The target is a response regulator from Telluribacter, or possibly just one domain of it. The site is a patch of mostly loops, with parts of neighboring helices and a strand, where prolines and other nonpolar side chains mix with threonines and exposed backbone. The binder is a 112-residue nanobody, numbered sequentially along its chain rather than by an antibody scheme.

Target: MLNNVLVIDDDETSIFVTKHRIIKSGFAKNVLSFTYSHQAISYLEQLPSLTDAAPDMIFLDLNMPFMNGWKFLDLFTQHFLPRFPTTTVCILSSLIPSEEVKSTIPPYVIAFINKPLSTPDLEALINHENLESYFRSTSSNLQG

Starting nanobody: EVQLVESGGGLVQAGGSLRLSCVASGIKGPLNFMAWYRQPPGNERDWVATIMGGKTYYADSVKGRFTVSRDNAKNTLYLQMNSLEPEDTATYYCWDWDHRIWGQGTLVTVSS

Predicted complex (target, then binder):
């Protein structure tokens, strides 16, 4: 089970569905959400480097006002990745990038999922090699 | 089982150079996403340098003096440290993102 998850999405309905699915499935213990990327940035700036409170995963929408998901990724690579070396990102968007665009995305982006987040999507994440340590020491099945 | 073993630490005078190695065992595929961190005595672990997808990134305090590189045939990450200062004294750790593991550390002591 992940400990800390962030959801960054400007759509309140999308946030509600995403948080509900994450908690109900037992995917994560704690979920914080932000409707603006700059709010998420401010939150991350307050955390100590290498803290256990660092997000284990960020569910990131690409199409957001003021600071889109692509700009968020640029800032994360430059300023937060050194401080939070264990954080993963899942892009959760209405449109999945082409394979050519995906090849330019940082390797800490481990998944690209169409909205809305589904139980099968969460099951695929549980089986992801980069999340293996969070789920191997617990029961192997999520309850959907 | 994946393991990281750092080596190459030691005592060096200010202005000197050292080359650290981090040998990875049990790694599948190339070393595409790895980093060096350091922990000064009595302080928290700080970021030093990252290599990610052929790009390199450095903390401001080490830019121009340190170079991170890799040899995938030997499964080894390197940190070339030049123009060392007493403030560089620390235990240096390598980090592998894909396997979420730290090495054991190698001590670097820079005397004035």
């Amino acid at each position: 089970m992940l400990n800390n998850v962030l959801v960054i999405d400007d759509d309140e309905t999308s946030i509600f569905v995403t948080k509900h699915r994450i908690i109900k499935s037992g995917f994560a213990k704690n979920v914080l959400s932000f409707t603006y990327s700059h709010q998420a940035i401010s939150y991350l700036e307050q955390l100590p480097s290498l803290t256990d409170a660092a997000p284990d995963m960020i569910f990131l929408d690409l199409n957001m006002p003021f600071m889109n998901g692509w700009k968020f990724l640029d800032l994360f690579t430059q300023h937060f990745l050194p401080r939070f070396p264990t954080t993963t990102v899942c892009i959760l968007s209405s449109l999945i990038p082409s394979e050519e665009v995906k090849s330019t995305i940082p390797p800490y982006v481990i998944a690209f999922i169409n909205k809305p987040l589904s139980t099968p999507d969460l099951e695929a994440l549980i089986n992801h090699e980069n999340l293996e340590s969070y789920f191997r020491s617990t029961s192997s099945n999520l309850q959907g | 089982e994946v393991q990281l073993v750092e080596s190459g630490g030691g005592l060096v005078q200010a202005g000197g150079s050292l080359r650290l190695s981090c040998v990875a065992s049990g790694i599948k595929g190339p070393l595409n996403f790895m980093a060096w961190y350091r922990q000064p005595p009595g302080n928290e672990r700080d970021w030093v340098a990252t290599i990610m997808g052929g790009k390199t990134y450095y903390a401001d305090s080490v830019k121009g003096r340190f170079t991170v590189s890799r040899d995938n045939a030997k499964n080894t990450l390197y940190l070339q440290m030049n123009s060392l200062e007493p403030e560089d004294t620390a235990t240096y750790y390598c980090w592998d993102w894909d396997h979420r593991i730290w090495g054991q550390g190698t001590l670097v002591t820079v005397s004035s």

All structures and outcomes here are computed predictions, and real binding may differ. Each design is compared with the working design, the best one so far, which at first is the starting nanobody.

What does W97->L do in the binder's CDR3? The tryptophan hydrogen-bonds to the backbone of target P85 and lies against T88, Y108, I110 and N130. Predicted binding is much weaker, and the swap is dropped. No reliable pose emerges, probably because leucine can neither span that surface nor donate a side-chain hydrogen bond.

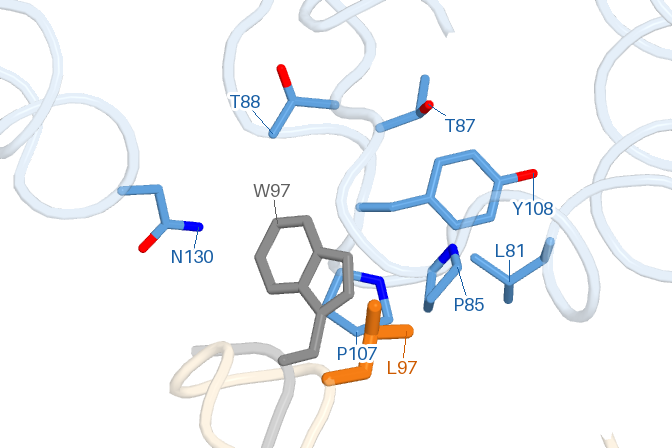
W97->L near target P85, T88, Y108 and N130, with the old side chain gray, the new one orange and target residues blue. In every panel, a dashed line is a polar contact in that particular model; the text counts only contacts that most of the models share.

How about Y57->K in CDR2, where the tyrosine rests on the target's helical T77? By the model, this design is far less likely to bind, so tyrosine stays. The nanobody cannot be placed with confidence. A flexible, charged chain may be a poor substitute for a ring against threonine.

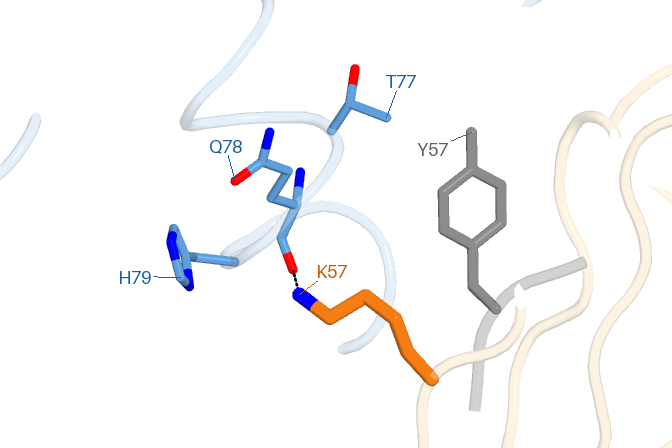
Y57->K beside target T77, Q78 and H79.

What happens with M52->L, also in CDR2? The methionine lies across target P106 and P107. The predicted effect is strongly negative, and the swap is not kept. With no dependable pose to inspect, the contacts cannot explain why such a mild chemical change costs so much here.

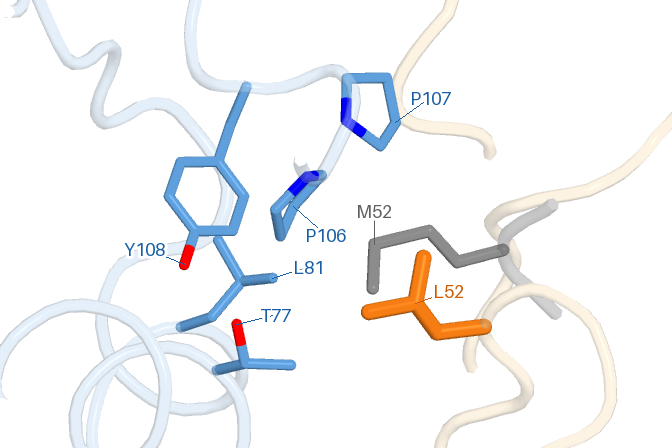
M52->L with target L81, P106, P107 and Y108.

Does D98->N make a difference? This CDR3 aspartate uses its backbone to hydrogen-bond with target N130. Predicted binding is stronger, and this becomes the working design. The backbone bond remains, while binder R100 loses its bond to the backbone of N130, so the contacts don't account for the gain. Removing a negative charge near target E129 is one possible reason.

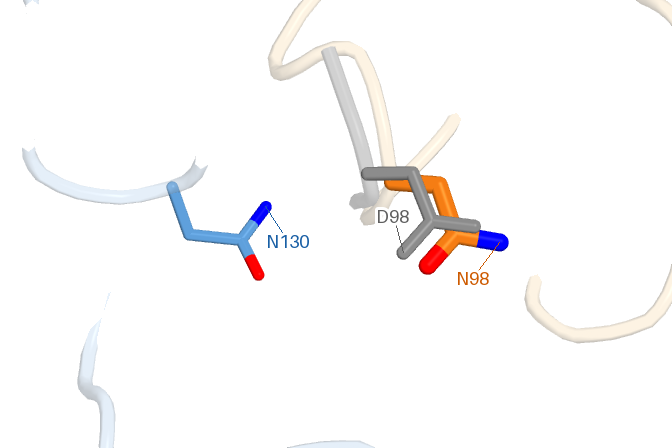
D98->N next to target N130.

And N98->S, replacing the asparagine whose backbone bonds to target N130? Predicted binding is essentially unchanged, and the working design keeps asparagine. Serine makes the same backbone bond, though binder Y37 no longer leans on target P82. At this stage, either neutral polar side chain seems to serve.

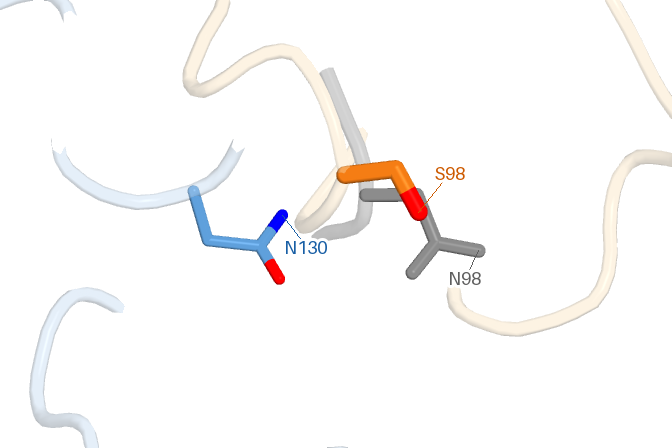
N98->S next to target N130.

What follows from F33->Y in CDR1? The phenylalanine sits among target L81, P107 and Y108. The design is much less likely to bind, by the model, and is set aside. Tyrosine touches P106 and P107 but leaves L81 and Y108. Binder W97 trades T88 and Y108 for L81, and binder M52 loses P107. New contacts from binder Y57 to target Q78 and binder N98 to target P107 don't compensate. The added hydroxyl may not fit this nonpolar spot, shifting the interface around it.

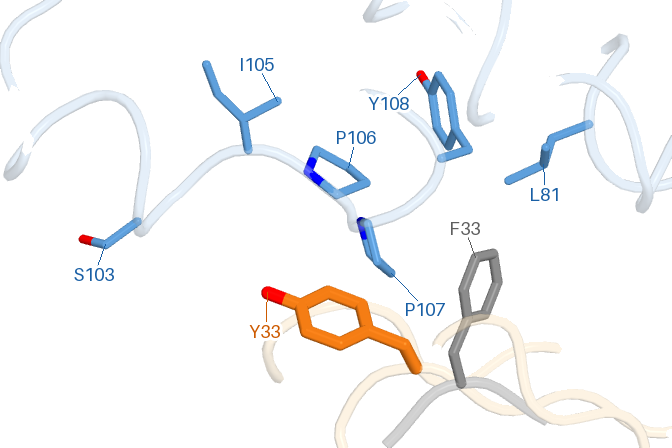
F33->Y among target L81, P106, P107 and Y108.

How does R100->H fare in CDR3? The arginine lies against target T86 and hydrogen-bonds to its backbone. The predicted effect is negative, so arginine stays. Histidine still touches T86 but loses the bond, plausibly because it lacks arginine's reach.

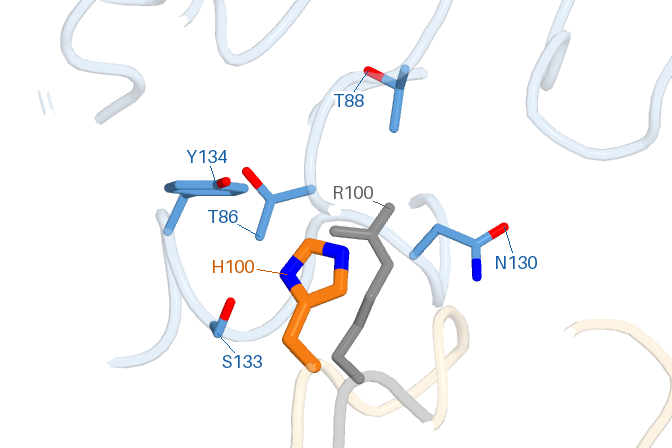
R100->H near target T86, T88, N130 and Y134.

What about W97->S + N98->T together? Binder W97 bonds to the backbone of target P85 and covers T88, Y108, I110 and N130, while the backbone of binder N98 bonds to N130. Predicted binding is far weaker, and neither swap is carried forward. The model finds no convincing pose. Losing the tryptophan is the likely culprit, given the leucine result, but threonine's share cannot be separated out.

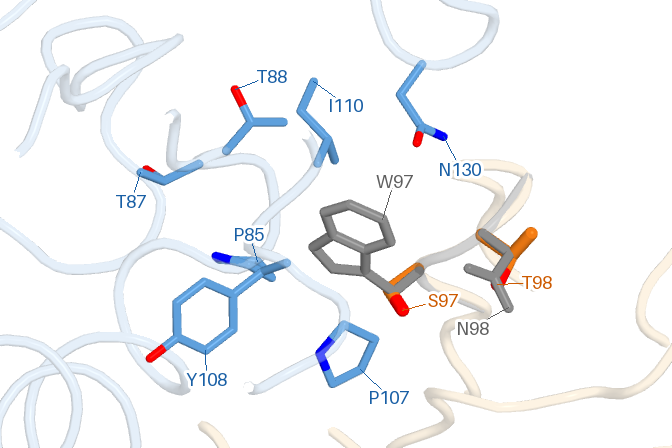
W97->S + N98->T laid onto the earlier design's pose, near target P85, T88, Y108, I110 and N130.

What does Y57->K do now that the binder carries N98? The tyrosine's partner is still target T77. Once more the predicted effect is strongly negative, and the swap is discarded. The pose is again uncertain, and the repeat suggests that lysine suits this position poorly with either residue at 98.

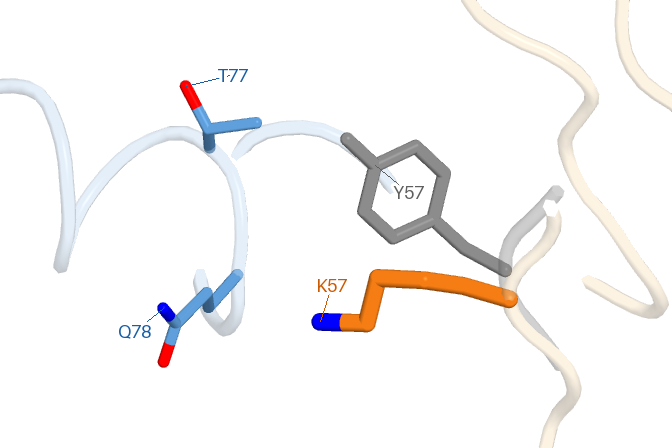
Y57->K beside target T77 and Q78.

Where does R100->G lead? It removes the side chain that rests on target T86 and bonds to its backbone. By the model, the design is far less likely to bind, and arginine is retained. No trustworthy pose results. Glycine cannot offer even the contact histidine kept, and it may also loosen CDR3.

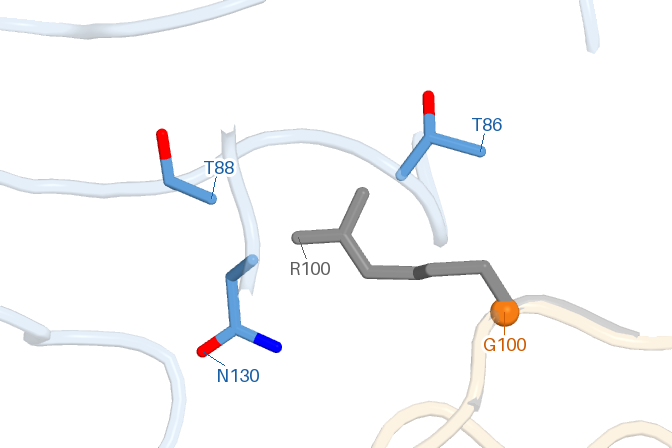
R100->G laid onto the earlier design's pose, near target T86, T88 and N130.

What is the effect of W95->K, at the base of CDR3? This tryptophan covers target P85 and T86. Predicted binding is much weaker, so the working design stands. The model cannot settle on a placement. Proline stacks well against aromatic rings, and lysine probably forfeits that fit while bringing a charge to a nonpolar contact.

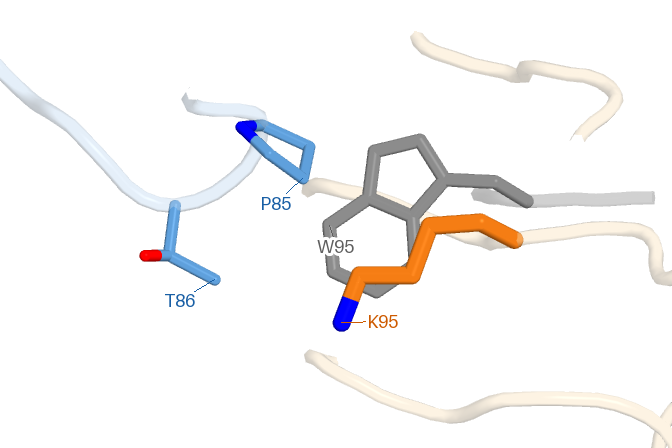
W95->K against target P85 and T86.

How do F33->M + Y57->L work out as a pair? Binder F33 touches target L81, P107 and Y108, and binder Y57 touches T77. The predicted effect is positive, and both swaps enter the working design. Methionine keeps the phenylalanine's partners, leucine only grazes T77, and binder N98 gains a side-chain hydrogen bond to target N130. A more pliable residue at 33 may help the interface settle, but neither swap can be credited alone.

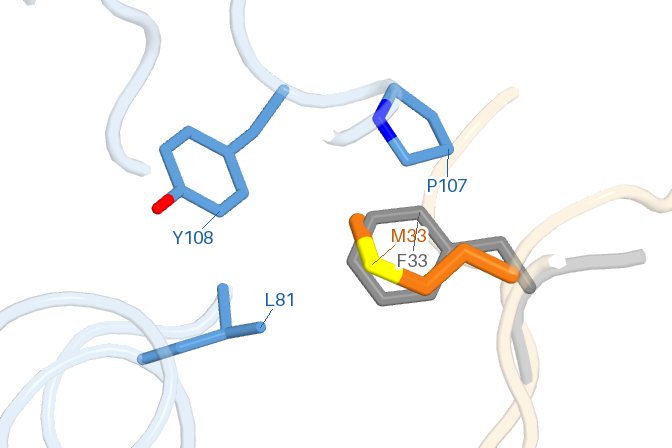
F33->M, one swap of the pair, among target L81, P107 and Y108.

What comes of R100->Q, given the arginine's contact with target T86 and its bond to that backbone? Predicted binding is far weaker, and the swap is rejected. Like histidine, glutamine touches T86 without making the bond. Being able to donate a hydrogen bond seems insufficient here, so arginine's length or charge probably matters.

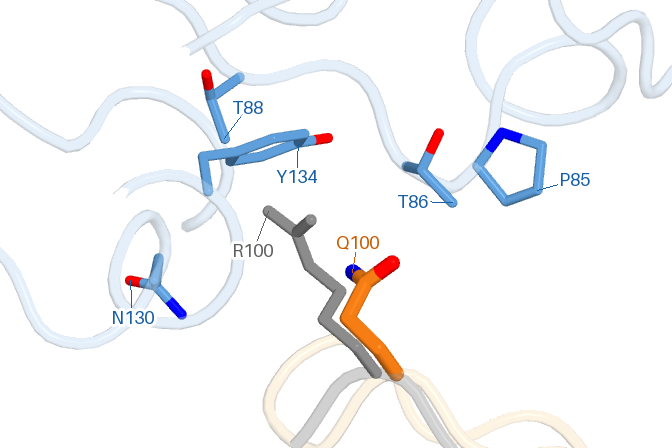
R100->Q near target P85, T86, T88 and N130.

And M33->L, where the methionine meets target L81, P107 and Y108? This design is more likely to bind, by the model, and takes over as the working design. Leucine keeps L81 and Y108 and lets go of P107, while binder W97 gains a hydrogen bond to the backbone of target T87. The compact side chain may leave the tryptophan room to seat better.

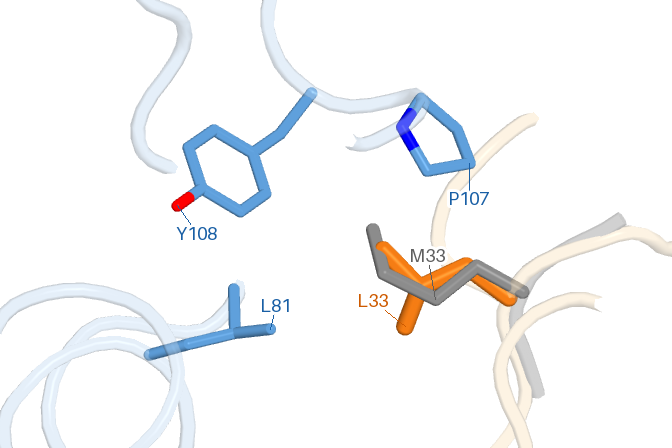
M33->L among target L81, P107 and Y108.

How does M52->L behave alongside L33, L57 and N98? The methionine still spans target P106 and P107. The predicted effect is about neutral, and methionine stays. Leucine touches only P107, while binder L57 now rests on target T77, perhaps offsetting the loss. The same swap was very costly in the starting nanobody, so its effect appears to depend on the rest of the binder.

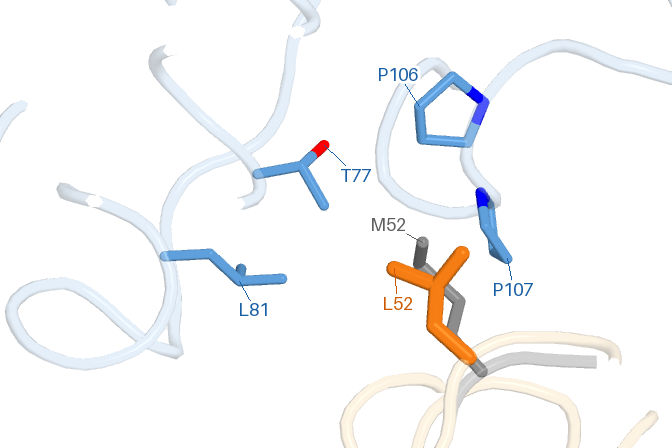
M52->L with target T77, L81, P106 and P107.

What happens when L33->F puts the original ring in place of the leucine touching target L81 and Y108? Predicted binding is weaker, so leucine remains. Phenylalanine regains P107, but binder N32 loses P107, binder M52 loses P106, and binder W97 loses its bond to the backbone of T87. The bulkier ring seems to win its own contact at its neighbors' expense.

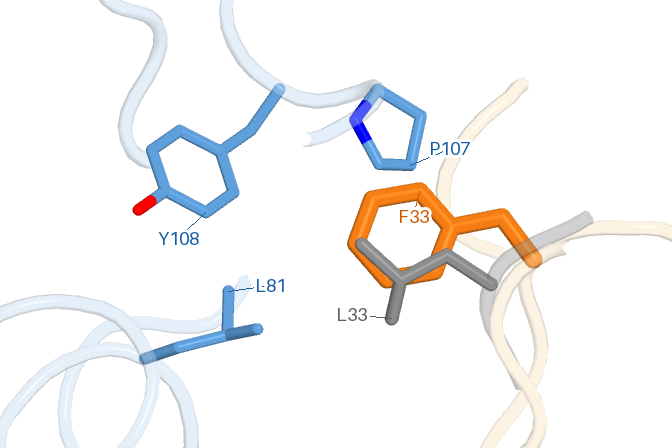
L33->F among target L81, P107 and Y108.

What does N98->G do? The asparagine now bonds to target N130 through both its backbone and its side chain. By the model, the design is much less likely to bind, and it is not kept. Its pose is unreliable. Since serine was tolerated earlier without a side-chain bond, glycine's extra flexibility may be the larger problem, unsettling the loop beside binder W97.

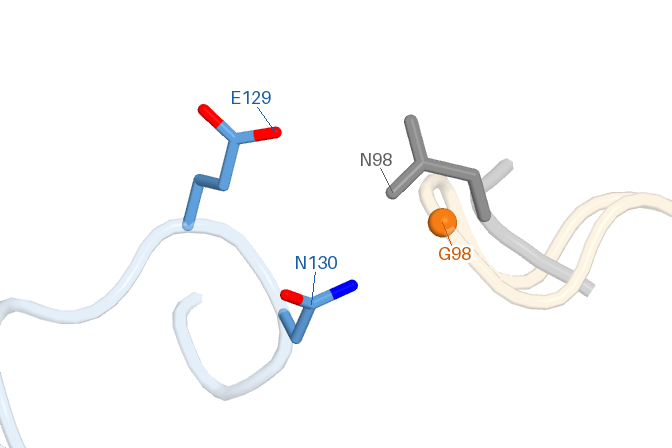
N98->G near target E129 and N130.

How about N32->L + R100->E? Binder N32, in CDR1, touches target P107, while binder R100 lies on T86 and bonds to its backbone. The predicted effect is strongly negative, and both swaps are dropped. No credible pose is found. Glutamate reverses the charge and cannot donate arginine's hydrogen bond, which could be explanation enough, so the effect of leucine at 32 remains unknown.

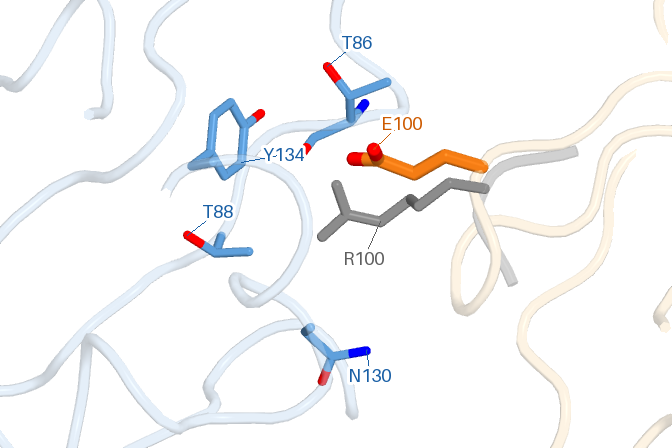
R100->E, one swap of the pair, laid onto the earlier design's pose near target T86, T88, N130 and Y134.

The best design overall carries F33->L + Y57->L + D98->N. Its predicted binding is much stronger than the starting nanobody's, and its interface is modelled with confidence.

Final nanobody: EVQLVESGGGLVQAGGSLRLSCVASGIKGPLNLMAWYRQPPGNERDWVATIMGGKTLYADSVKGRFTVSRDNAKNTLYLQMNSLEPEDTATYYCWDWNHRIWGQGTLVTVSS

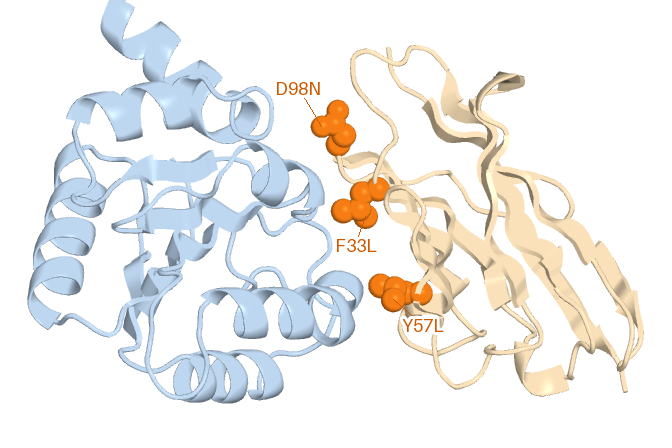
The final complex, with the target pale blue, the binder pale orange and the side chains that differ from the start as orange spheres.

For this target, the predictions favor a CDR3 that covers the surface around P85 and bonds to its exposed backbone. Binder W97 is central, bonding to the backbone of target P85 and T87 while lying on T88, Y108, I110 and N130. Binder W95 supplies a broad ring over P85 and T86, and binder R100 reaches the T86 backbone as none of its tested replacements does. Position 98 does best with a neutral polar residue facing target N130: asparagine, or serine in the one setting where it was tried.

Against target L81 and Y108, the predictions favor a medium-sized nonpolar side chain at binder position 33, with leucine ahead of methionine and phenylalanine. Methionine at 52 covers the target's P106 and P107, and leucine matches it only in the improved binder. Position 57 accepts tyrosine or leucine. The framework contacts, binder Y37 on target P82 and P85, W47 on P82 and R45 on L50, are never varied, so their importance is untested.

The changes to avoid, by the model, are shrinking W97, replacing R100, and placing lysine at 57 or 95, tyrosine at 33 or glycine at 98.